# Refining a minibinder against UV-damage endonuclease

The starting design is a helical minibinder of 93 residues that rests mainly through its third and fourth helices on the target, UV-damage endonuclease from Acetobacteraceae. All structures and binding effects here are computed predictions, not experimental measurements.

Target sequence: MDTARTPPRIAWVCQWLDPSLPAKEQAALNLRDTTVTALRKLEPKAAIEKLIGLVRVNGDTLLAQIARTARLPPGQRAMRMVSNILPAYSHPDIRPLYDDPALRRTVESSLKPAGEVARQGGVRLSMHPGQYTVLATERDSTRAAAVADIEYHTDVMRYLGHAGGWHPQGAHINVHAGGRAAGIEGFRAALPLLSADARGLLTVENEETAYGVEDLLPLAEDLPIVLDLHHHWVVTGEYMEPDDPRIAPIQASWRGVRPVIHISAPKPDLVPGQDPEVLPDRAALIAAGASARDLRAHSARLWNRPHAAWAARHLAWADIEVEAKEKNLATEAFARVCFPVG

Starting binder sequence: SLRELIERRIRLAREVVKKLTSPEQKELRKIFAKFIKGLRELLDSGKISEEAFDRILADLRQDLRSFFSKQLGDEDFDEDNYDDIVKDLFHNI

Structure prediction before any mutation:
């Protein structure tokens, strides 16, 4: 009988910054990419050779990122991976190149060790395709492209050993639902198009525009909901507390896996002289001339003390991905609020 | 029609490019200029098809992925026009 307790965790997002390093070494901390245009200019054999080289570098870089995360304090052993691990993989002209036996072996040998280190170190992994990956759409080809992109992210998780069953190791692939015209029913109707492994990894997040928390609650029966506290605040001005009755069905949607939520803060200079000890007030910011776009923009760090304390209270039920311009540096600063030393 | 849909997307993307004026937005301007050029070439070719249009959209998705992954460090873009652009270009097509 395994009753191992998973500690609450906060996650850094996508890029690792180390200002102490020279620029070249700084850039090497993060993954490489290429363009479809560059690949098209090459004969297929040369394109495959280029992809082999990139996948080896990206595999080594991802492994180093995961290993570094595994050496952090237990409450910081989580990360969101960038999507460009396998360059251009979901593009219909490039996808067939990844079926080449040598490239496939390179992908396998590059990603399997990274997944093993994540499991051994207790590092929670996630991915988050951009909003151009749209399941709730009335256009068949847009839906097919979204399915292909979600299956790409699922293939990455398969190569890491983080696919199969229900959110193994807490892994997930998070999406926004899509357009209003197709609605929640359009999103739900697209789910059967996904592989079983993709269905066991997919989560859906509330937005500032098309689908708020209330709009997504009916999907709690279908897949886990990722609560974005900042998106909710941009829409409503509300600082939702951990005892809010909407959290119970959100938590239940994870079916025993510890939920993940997102947090960001508005930029501090939206209100000149904003007291860092007073919660930002959405109505006051709008009255002072802030646009919805201004409110959505992420700060460098969680700079407001009562805001950070509020966000940290949600560790009672969920892990938190910190969405901030300073990436891991912002997450490290937030850790002092979440896990105070003294 | 498909032609009308493509023409509307060109007009929308041109309005977006007009708003991308800062030095930090230079690469994003190039991505949309390439997209507009691709759509115009498609219209001028006389061989307008859903498949060709979808390939141009696939190119744009990968360009945006590369931009967000490297320049911004995630795909949750917080610049003035990104969400509006994505919704208009991908949610309505």
């Amino acid at each position: 009988m395994d009753t191992a307790r998973t500690p609450p965790r906060i996650a850094w997002v996508c890029q690792w910054l180390d200002p102490s390093l020279p620029a070249k070494e700084q850039a090497a901390l993060n993954l490489r990419d290429t363009t479809v245009t560059a690949l098209r200019k090459l004969e297929p054999k040369a394109a495959i050779e280029k992809l082999i080289g990139l996948v080896r570098v990206n595999g080594d870089t991802l492994l180093a990122q995961i290993a570094r995360t595994a050496r952090l304090p237990p409450g910081q052993r989580a990360m969101r991976m960038v999507s460009n691990i396998l360059p251009a993989y979901s593009h219909p002209d490039i996808r067939p190149l990844y079926d080449d036996p040598a490239l496939r072996r390179t992908v396998e040998s590059s990603l399997k060790p990274a997944g093993e280190v994540a499991r051994q170190g207790g590092v929670r992994l996630s991915m988050h395709p951009g909003q151009y990956t749209v399941l709730a759409t009335e256009r068949d080809s847009t839906r097919a492209a979204a399915v292909a992109d979600i299956e790409y992210h699922t293939d990455v998780m398969r190569y890491l050993g983080h696919a199969g069953g229900w959110h193994p190791q807490g892994a997930h692939i998070n999406v926004h639902a899509g357009g209003r015209a197709a609605g929640i029913e359009g999103f739900r109707a697209a789910l059967p198009l996904l592989s079983a492994d993709a269905r066991g990894l997919l989560t859906v997040e509330n937005e500032e525009t098309a689908y708020g928390v209330e709009d997504l609650l009916p999907l709690a029966e279908d897949l886990p909901i990722v609560l974005d506290l900042h998106h909710h605040w941009v829409v409503t001005g509300e600082y939702m507390e951990p005892d809010d009755p909407r959290i119970a069905p959100i938590q239940a949607s994870w079916r025993g896996v510890r939920p993940v939520i997102h947090i960001s803060a508005p930029k501090p200079d939206l209100v000149p002289g904003q007291d860092p000890e007073v919660l930002p007030d959405r109505a006051a910011l709008i009255a002072a001339g802030a646009s919805a776009r201004d409110l959505r923009a992420h700060s460098a760090r969680l700079w407001n003390r009562p805001h950070a304390a509020w966000a940290a209270r949600h560790l009672a039920w969920a892990d938190i991905e910190v969405e901030a311009k300073e990436k891991n540096l912002a997450t490290e600063a937030f850790a002092r609020v979440c896990f105070p030393v003294g | 029609s498909l032609r009308e849909l493509i023409e509307r997307r060109i007009r929308l993307a041109r309005e977006v490019v007009k708003k991308l004026t800062s030095p930090e937005q230079k690469e994003l301007r190039k991505i949309f200029a390439k997209f507009i050029k691709g759509l115009r070439e498609l219209l001028d070719s006389g061989k307008i098809s859903e498949e060709a249009f979808d390939r141009i959209l696939a190119d744009l998705r990968q360009d945006l992925r590369s931009f967000f992954s490297k320049q911004l460090g995630d795909e949750d873009f917080d610049e003035d026009n990104y969400d509006d652009i994505v919704k208009d270009l991908f949610h309505n097509i």

On binder helix 3, Glu50 and Asp54 pair with target Arg139, Asp59 with target Arg40, and Arg65 with target Asp149. Binder Arg61, Leu64, Arg65, Val86 and Phe90 gather around target Tyr132, while on helix 4, Lys87 pairs with target Glu207.

Each variant is built on the running best, initially this design. Replaced residues always belong to the binder, and the partners they touch belong to the target.

## 1. Phe53→Ser, Asp54→Asn, Arg65→Pro

Phe53 lies against target Arg139, with which Asp54 forms a salt bridge. Arg65 touches target Ser83, hydrogen-bonds to Tyr132 and pairs with Asp149.

The variant is predicted to bind far worse. The binder shifts, those Arg139 contacts disappear, and Pro65 only touches Tyr132. Proline lacks a backbone amide hydrogen, so it may also distort helix 3.

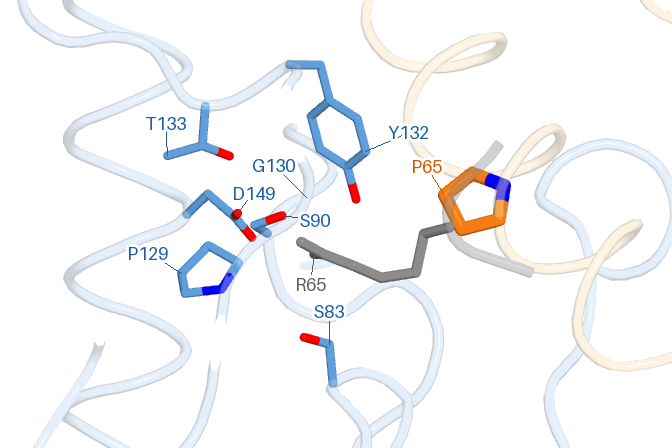
Arg65→Pro near target Ser83, Tyr132 and Asp149, with the old side chain gray, the new one orange and target residues blue. In every panel, a dashed line is a polar contact in that particular model; the text follows the consensus of the predictions, so the two can differ.

## 2. Ala58→Met, Ser66→Leu, Asp80→Met

Ala58 sits against target His91 and Pro92, Ser66 hydrogen-bonds to Asp33, and Asp80 touches Arg293.

This combination is computed to be unfavorable. Met58 keeps the same partners and Met80 has no lasting one. Leu66 covers target Asp33 through Thr35 without the hydrogen bond, and placing hydrocarbon beside that carboxylate may be costly.

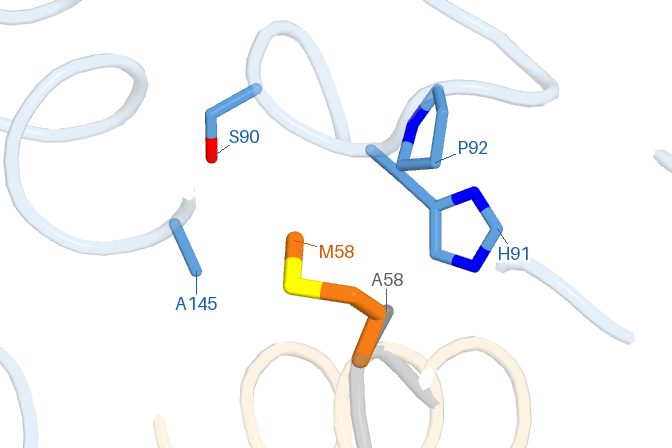
Ala58→Met beside target His91 and Pro92.

## 3. Leu57→Ile, Arg65→His, Ser69→Gly

Leu57 grazes target Arg139, Arg65 links Tyr132 and Asp149, and the backbone of Ser69 hydrogen-bonds to Gln15.

The result is a much poorer predicted binder. His65 still touches Ser83 and Tyr132 but makes neither of arginine's polar links, perhaps for lack of reach. Gly69 keeps the backbone bond, though glycine could loosen the helix.

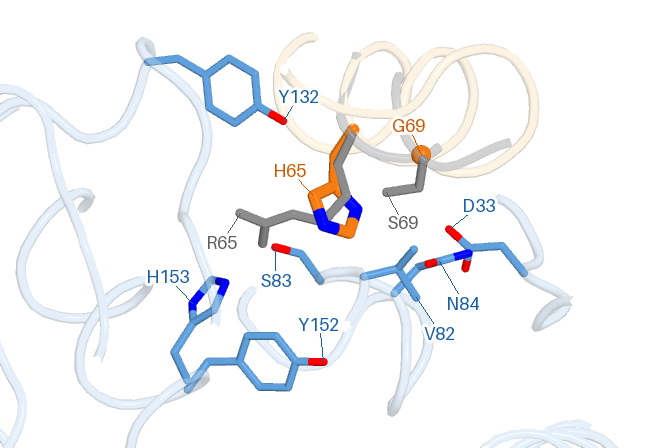
Arg65→His and Ser69→Gly near target Ser83, Asn84 and Tyr132.

## 4. Arg61→Phe, Ser69→His, Asp74→Trp

Arg61 leans on target Tyr132 and hydrogen-bonds to its backbone. Ser69 bonds to Gln15, and Asp74, in a loop, touches Cys14.

Predicted binding is far worse, and the binder cannot be placed reliably. Three bulky rings may crowd the interface, but there are no trustworthy contacts to confirm this.

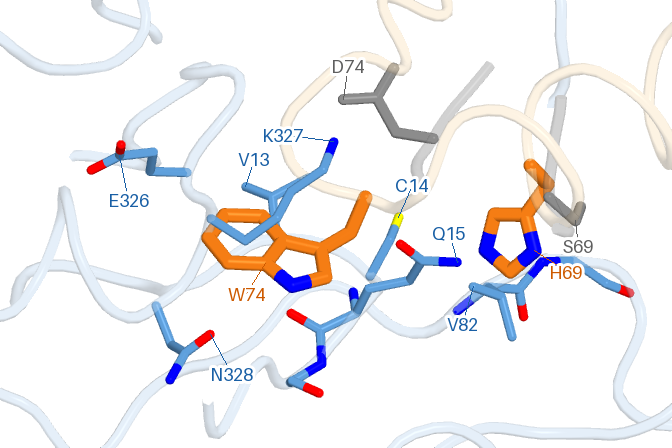
Asp74→Trp and Ser69→His, overlaid on the running best's pose near target Cys14, Gln15 and Lys327.

## 5. Asp54→Thr, Asp59→Phe, Arg65→Ala

The original residues form salt bridges with target Arg139, Arg40 and Asp149, respectively.

Replacing them is computed to be strongly unfavorable, and no dependable binding arrangement emerges. Removing so many polar interactions along helix 3 at once probably leaves too little to position it.

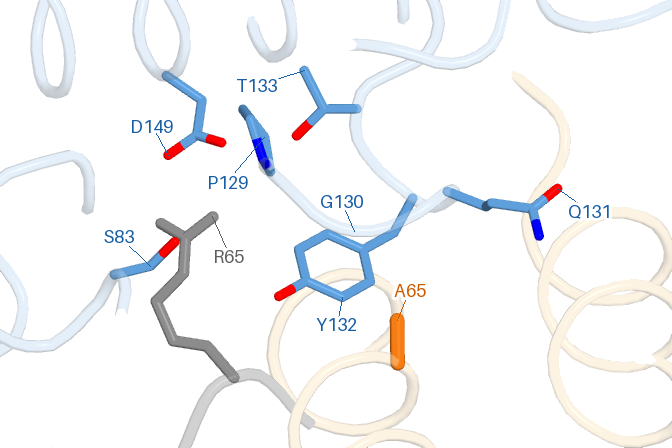
Arg65→Ala, overlaid on the running best's pose near target Tyr132 and Asp149.

## 6. Arg65→Lys, Ser69→Asp, Glu79→Arg

Arg65 engages target Ser83, Tyr132 and Asp149, Ser69 bonds to Gln15, and Glu79 has no regular partner.

This variant is a poorer predicted binder, although Asp69 adds hydrogen bonds to target Asn84. Lys65 preserves the Asp149 salt bridge but loses the hydrogen bond to Tyr132, suggesting that positive charge alone is insufficient here.

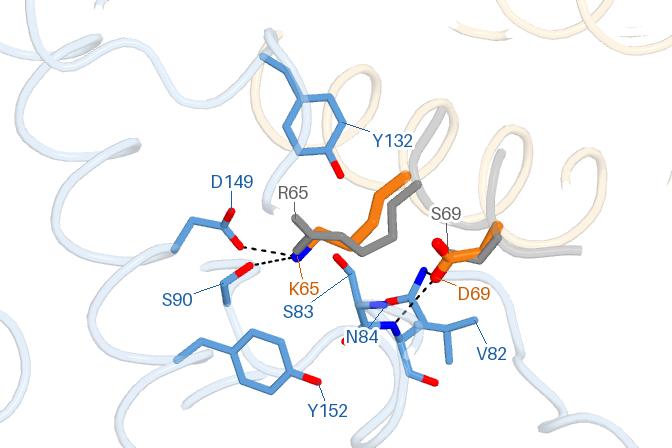
Arg65→Lys and Ser69→Asp among target Asn84, Tyr132 and Asp149.

## 7. Arg55→Asn, Arg61→His, Lys87→Gly

Arg55 pairs with target Asp93, and Arg61 holds Tyr132. Lys87 pairs with Glu207 and hydrogen-bonds to Thr209.

The design is predicted to bind worse. His61 touches Tyr132 and Ala145, but both salt bridges vanish, and the binder shifts, breaking helix 3's contacts with target Arg139. Losing the lysine plausibly contributes, though its effect is not isolated.

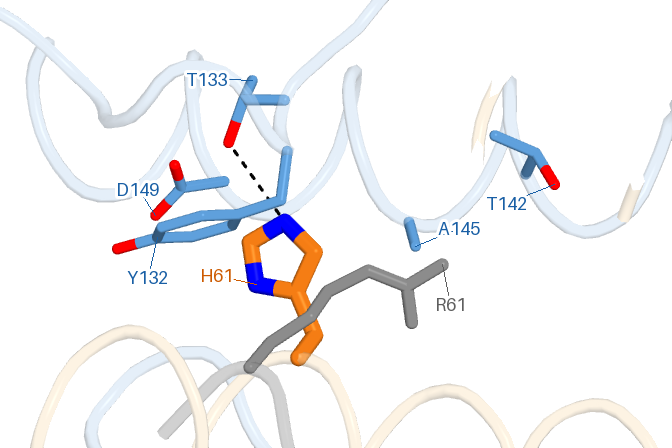
Arg61→His near target Tyr132 and Ala145.

## 8. Leu64→Ile, Arg65→Tyr, Asp74→Glu

Leu64 and Arg65 both meet target Tyr132, while Asp74 rests against Cys14.

These replacements give a far poorer predicted binder. Ile64 retains its contact, whereas Glu74 disengages. Tyr65 hydrogen-bonds to Asp149 but not to Tyr132, so its rigid ring seems a poor stand-in for a flexible polar chain.

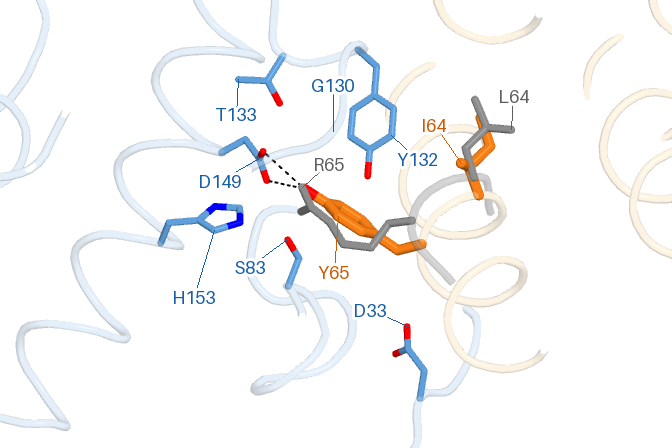
Arg65→Tyr and Leu64→Ile beside target Ser83, Tyr132 and Asp149.

## 9. Arg55→Asp, Gln62→Tyr, Asp80→Met

Arg55 pairs with target Asp93, and Asp80 touches Arg293. Gln62 nestles among target Val36, Ala88 and His91, hydrogen-bonding to Ser90.

The set is computed to be highly unfavorable. Tyr62 keeps its neighbors and adds a bond to the backbone of target His91, so its contacts do not explain the drop. Asp55 may be repelled by Asp93, and Met80 again finds no stable partner.

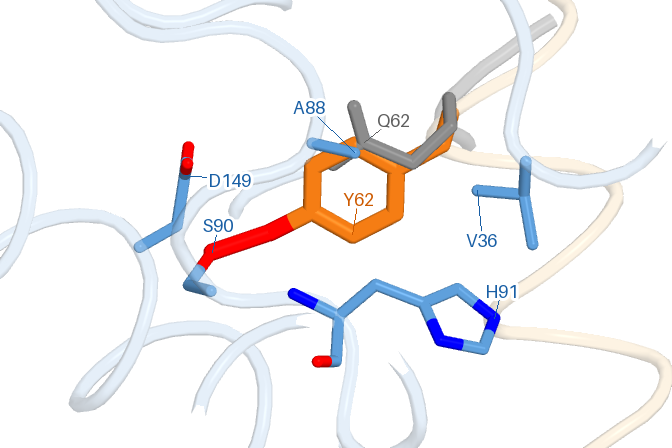
Gln62→Tyr among target Val36, Ala88, Ser90 and His91.

## 10. Ser66→Asn, Asn81→Leu, His91→Tyr

Ser66 bonds to target Asp33, and Asn81 brushes Arg293. Binder His91 bonds to the backbone of target Gln131 and lies against Val134, Gly178 and Gly179.

This variant is predicted to bind better and becomes the running best, carrying all three replacements forward. Tyr91 keeps that packing, extends it to Glu207 and Ala210, and hydrogen-bonds to Gln131 and Glu207. Asn66 retains the Asp33 bond, adds one to the Thr34 backbone and touches Thr35. Leu81 makes no lasting contact. The gain probably comes from Tyr91, Asn66 or both, since each reaches further while still hydrogen-bonding.

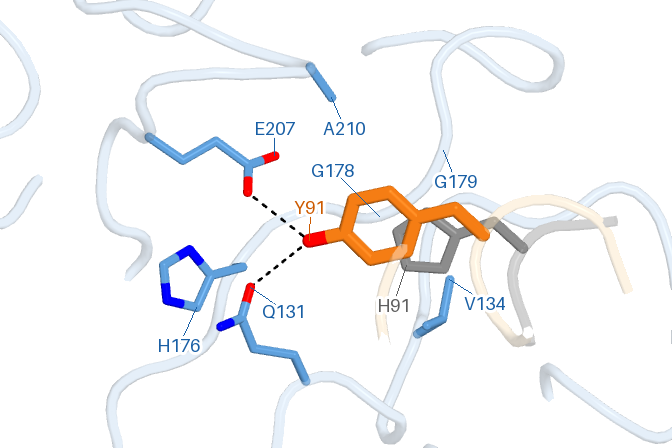
His91→Tyr near target Gln131, Val134, Glu207 and Ala210.

## 11. Ser69→Asn, Glu75→Pro, Ile93→Leu

In the new running best, Ser69 hydrogen-bonds to target Asp33, Glu75 has no consistent partner, and the backbone of Ile93 bonds to Thr137.

The combination is computed to be favorable, making this the running best. Asn69 keeps the Asp33 bond and also meets target Asn84, while Pro75 and Leu93 only skim the target. The added packing or a loop stiffened by proline might help, but the contacts leave the cause unsettled.

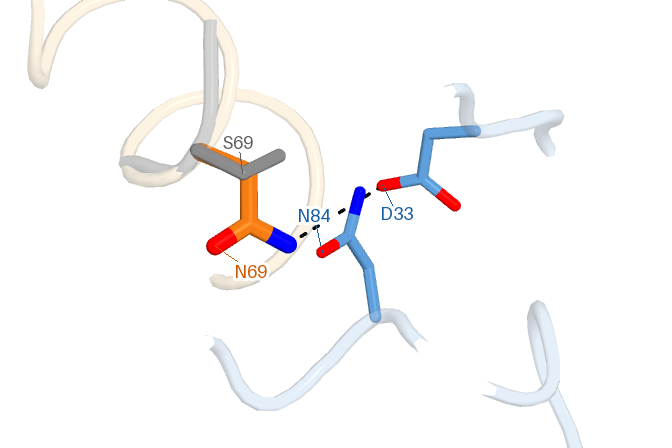
Ser69→Asn beside target Asp33 and Asn84.

## 12. Lys19→Glu, Asp74→His, Asp80→Ala

Lys19 and Asp74 have no persistent target contact at this stage, and Asp80 touches Ala297.

Predicted binding is about the same, so the running best stays. Glu19 and His74 remain unengaged, and Ala80 touches Arg293 and Ala297. These positions appear to tolerate some change in charge.

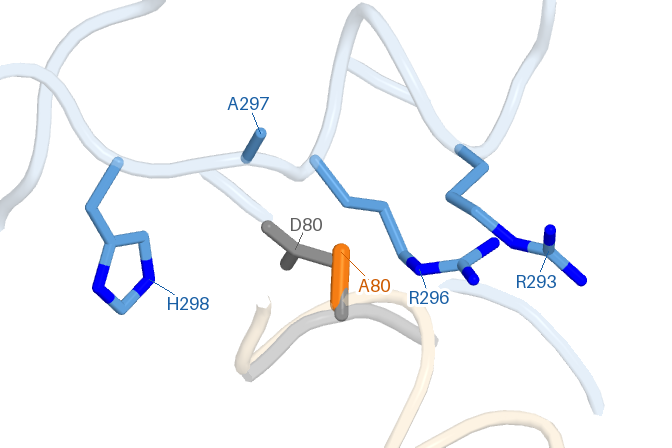
Asp80→Ala near target Arg293 and Ala297.

## 13. Leu57→Pro, Leu64→Pro, Arg65→Tyr

Leu57 lightly touches target Arg139, and Leu64 rests on Tyr132. Arg65 now hydrogen-bonds to both Ser90 and Tyr132 while pairing with Asp149.

The variant is a much poorer predicted binder, with no credible placement on the target. Two prolines likely break helix 3, compounding the loss of arginine.

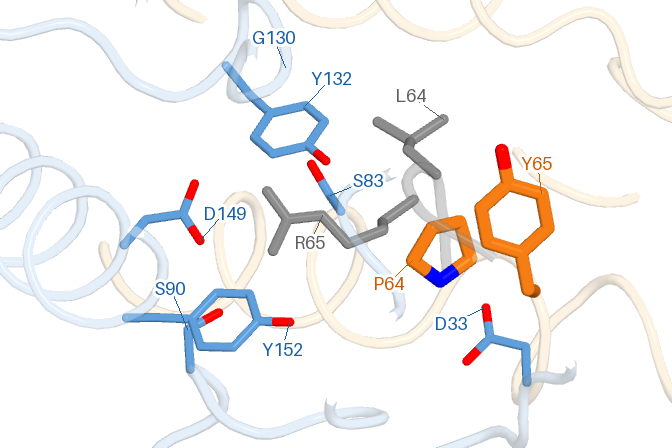
Arg65→Tyr and Leu64→Pro, overlaid on the running best's pose near target Ser90, Tyr132 and Asp149.

## 14. Arg61→Trp, Lys87→Gly, Tyr91→Thr

Arg61 touches target Tyr132, Lys87 pairs with Glu207 and Glu208, and Tyr91 spans the patch around Gln131, Gly179 and Glu207.

This design is predicted to bind far worse. Trp61 gains neighbors, but Gly87 has no salt bridges, Thr91 reaches only Gly179, and helix 3 loses contacts with target Arg139. Tryptophan's extra surface apparently cannot offset these losses.

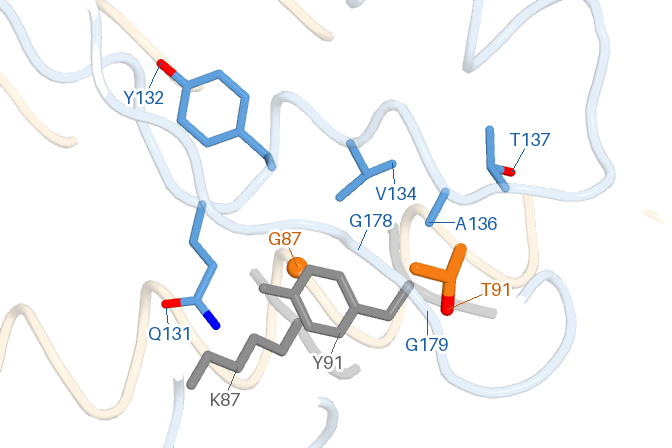
Tyr91→Thr and Lys87→Gly near target Gln131, Val134 and Gly179.

## 15. Arg65→His, Leu81→Arg, Leu93→Arg

Arg65 ties together target Ser90, Tyr132 and Asp149. Leu81 grazes Arg293, and Leu93 skims Thr137, Arg139 and Thr142.

The replacements are computed to be unfavorable. His65 trades arginine's polar links for a bond to Asp33, and Arg81 approaches the likewise positive target Lys267. Either could outweigh the new hydrogen bond from Arg93 to Thr142.

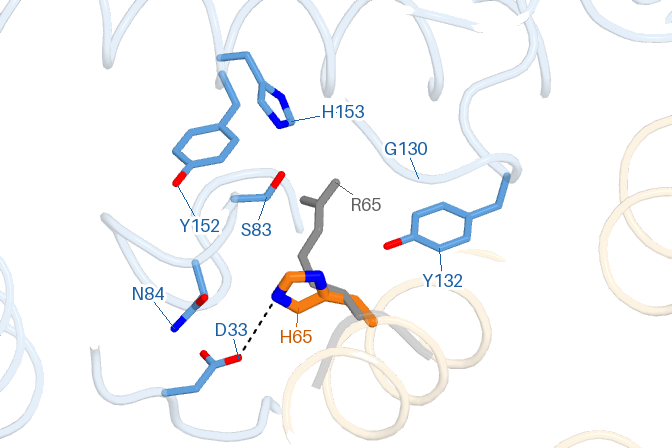
Arg65→His among target Asp33, Ser83, Asn84 and Tyr132.

## 16. Arg55→Ala, Arg65→Gln, Asp80→Ala

Arg55 pairs with target Asp93, Arg65 links Ser90, Tyr132 and Asp149, and Asp80 touches Ala297.

Predicted binding is essentially unchanged, and the running best is retained. Both salt bridges go, but Gln65 still hydrogen-bonds to Tyr132, and the backbone of Ala80 bonds to target Arg296. No other replacement at position 65 is seen to keep the Tyr132 bond, which suggests that it matters more than the charge, although gains elsewhere may compensate.

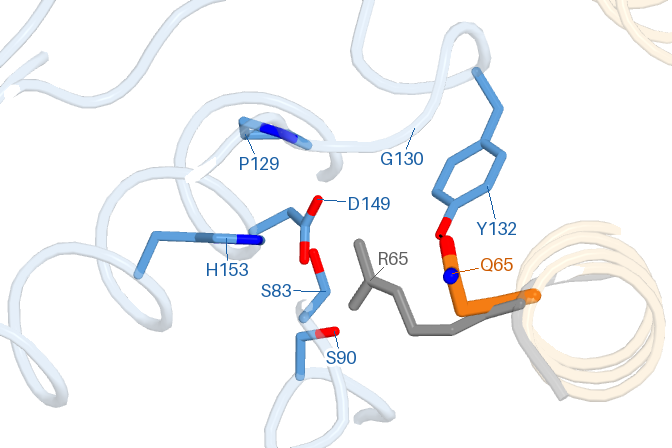
Arg65→Gln near target Ser90, Tyr132 and Asp149.

## The resulting design

The best predicted binder is variant 11, which carries Ser66→Asn, Ser69→Asn, Glu75→Pro, Asn81→Leu, His91→Tyr and Ile93→Leu. Its interface is modelled with confidence.

Final binder sequence: SLRELIERRIRLAREVVKKLTSPEQKELRKIFAKFIKGLRELLDSGKISEEAFDRILADLRQDLRNFFNKQLGDPDFDEDLYDDIVKDLFYNL

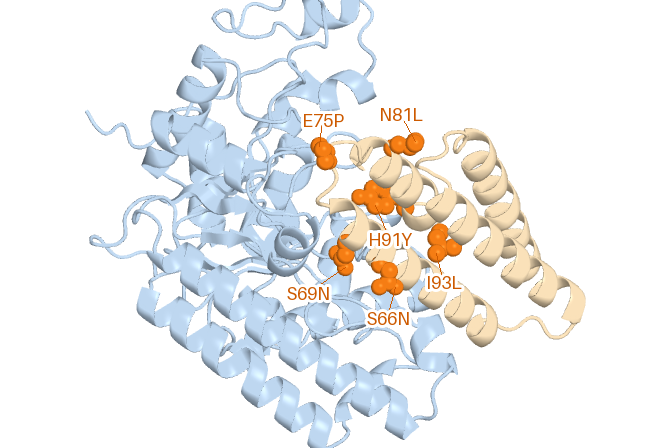
The final complex, with the target pale blue, the binder pale orange and side chains that differ from the start as orange spheres.

## What this target wants from a binder

The predictions favor two intact helices enclosing target Tyr132 through binder positions 61, 64, 65, 86 and 90. Position 65 appears to need a flexible side chain that hydrogen-bonds to that tyrosine, as arginine and glutamine do. Asparagines at binder positions 66 and 69 suit the polar surface around target Asp33.

On helix 4, they favor tyrosine at 91 for packing and hydrogen bonding, and lysine at 87 facing target Glu207 and Glu208. The best predicted designs also keep acidic residues at 50, 54 and 59 opposite target Arg139 and Arg40, along with Phe53 and Gln62. Binder charges at 19, 55, 74 and 80 seem more dispensable.

The predictions disfavor proline within helix 3, aromatic rings at binder positions 61, 62 or 65, and shortened side chains at 87 and 91. Because every variant combines replacements, each of these preferences remains an inference.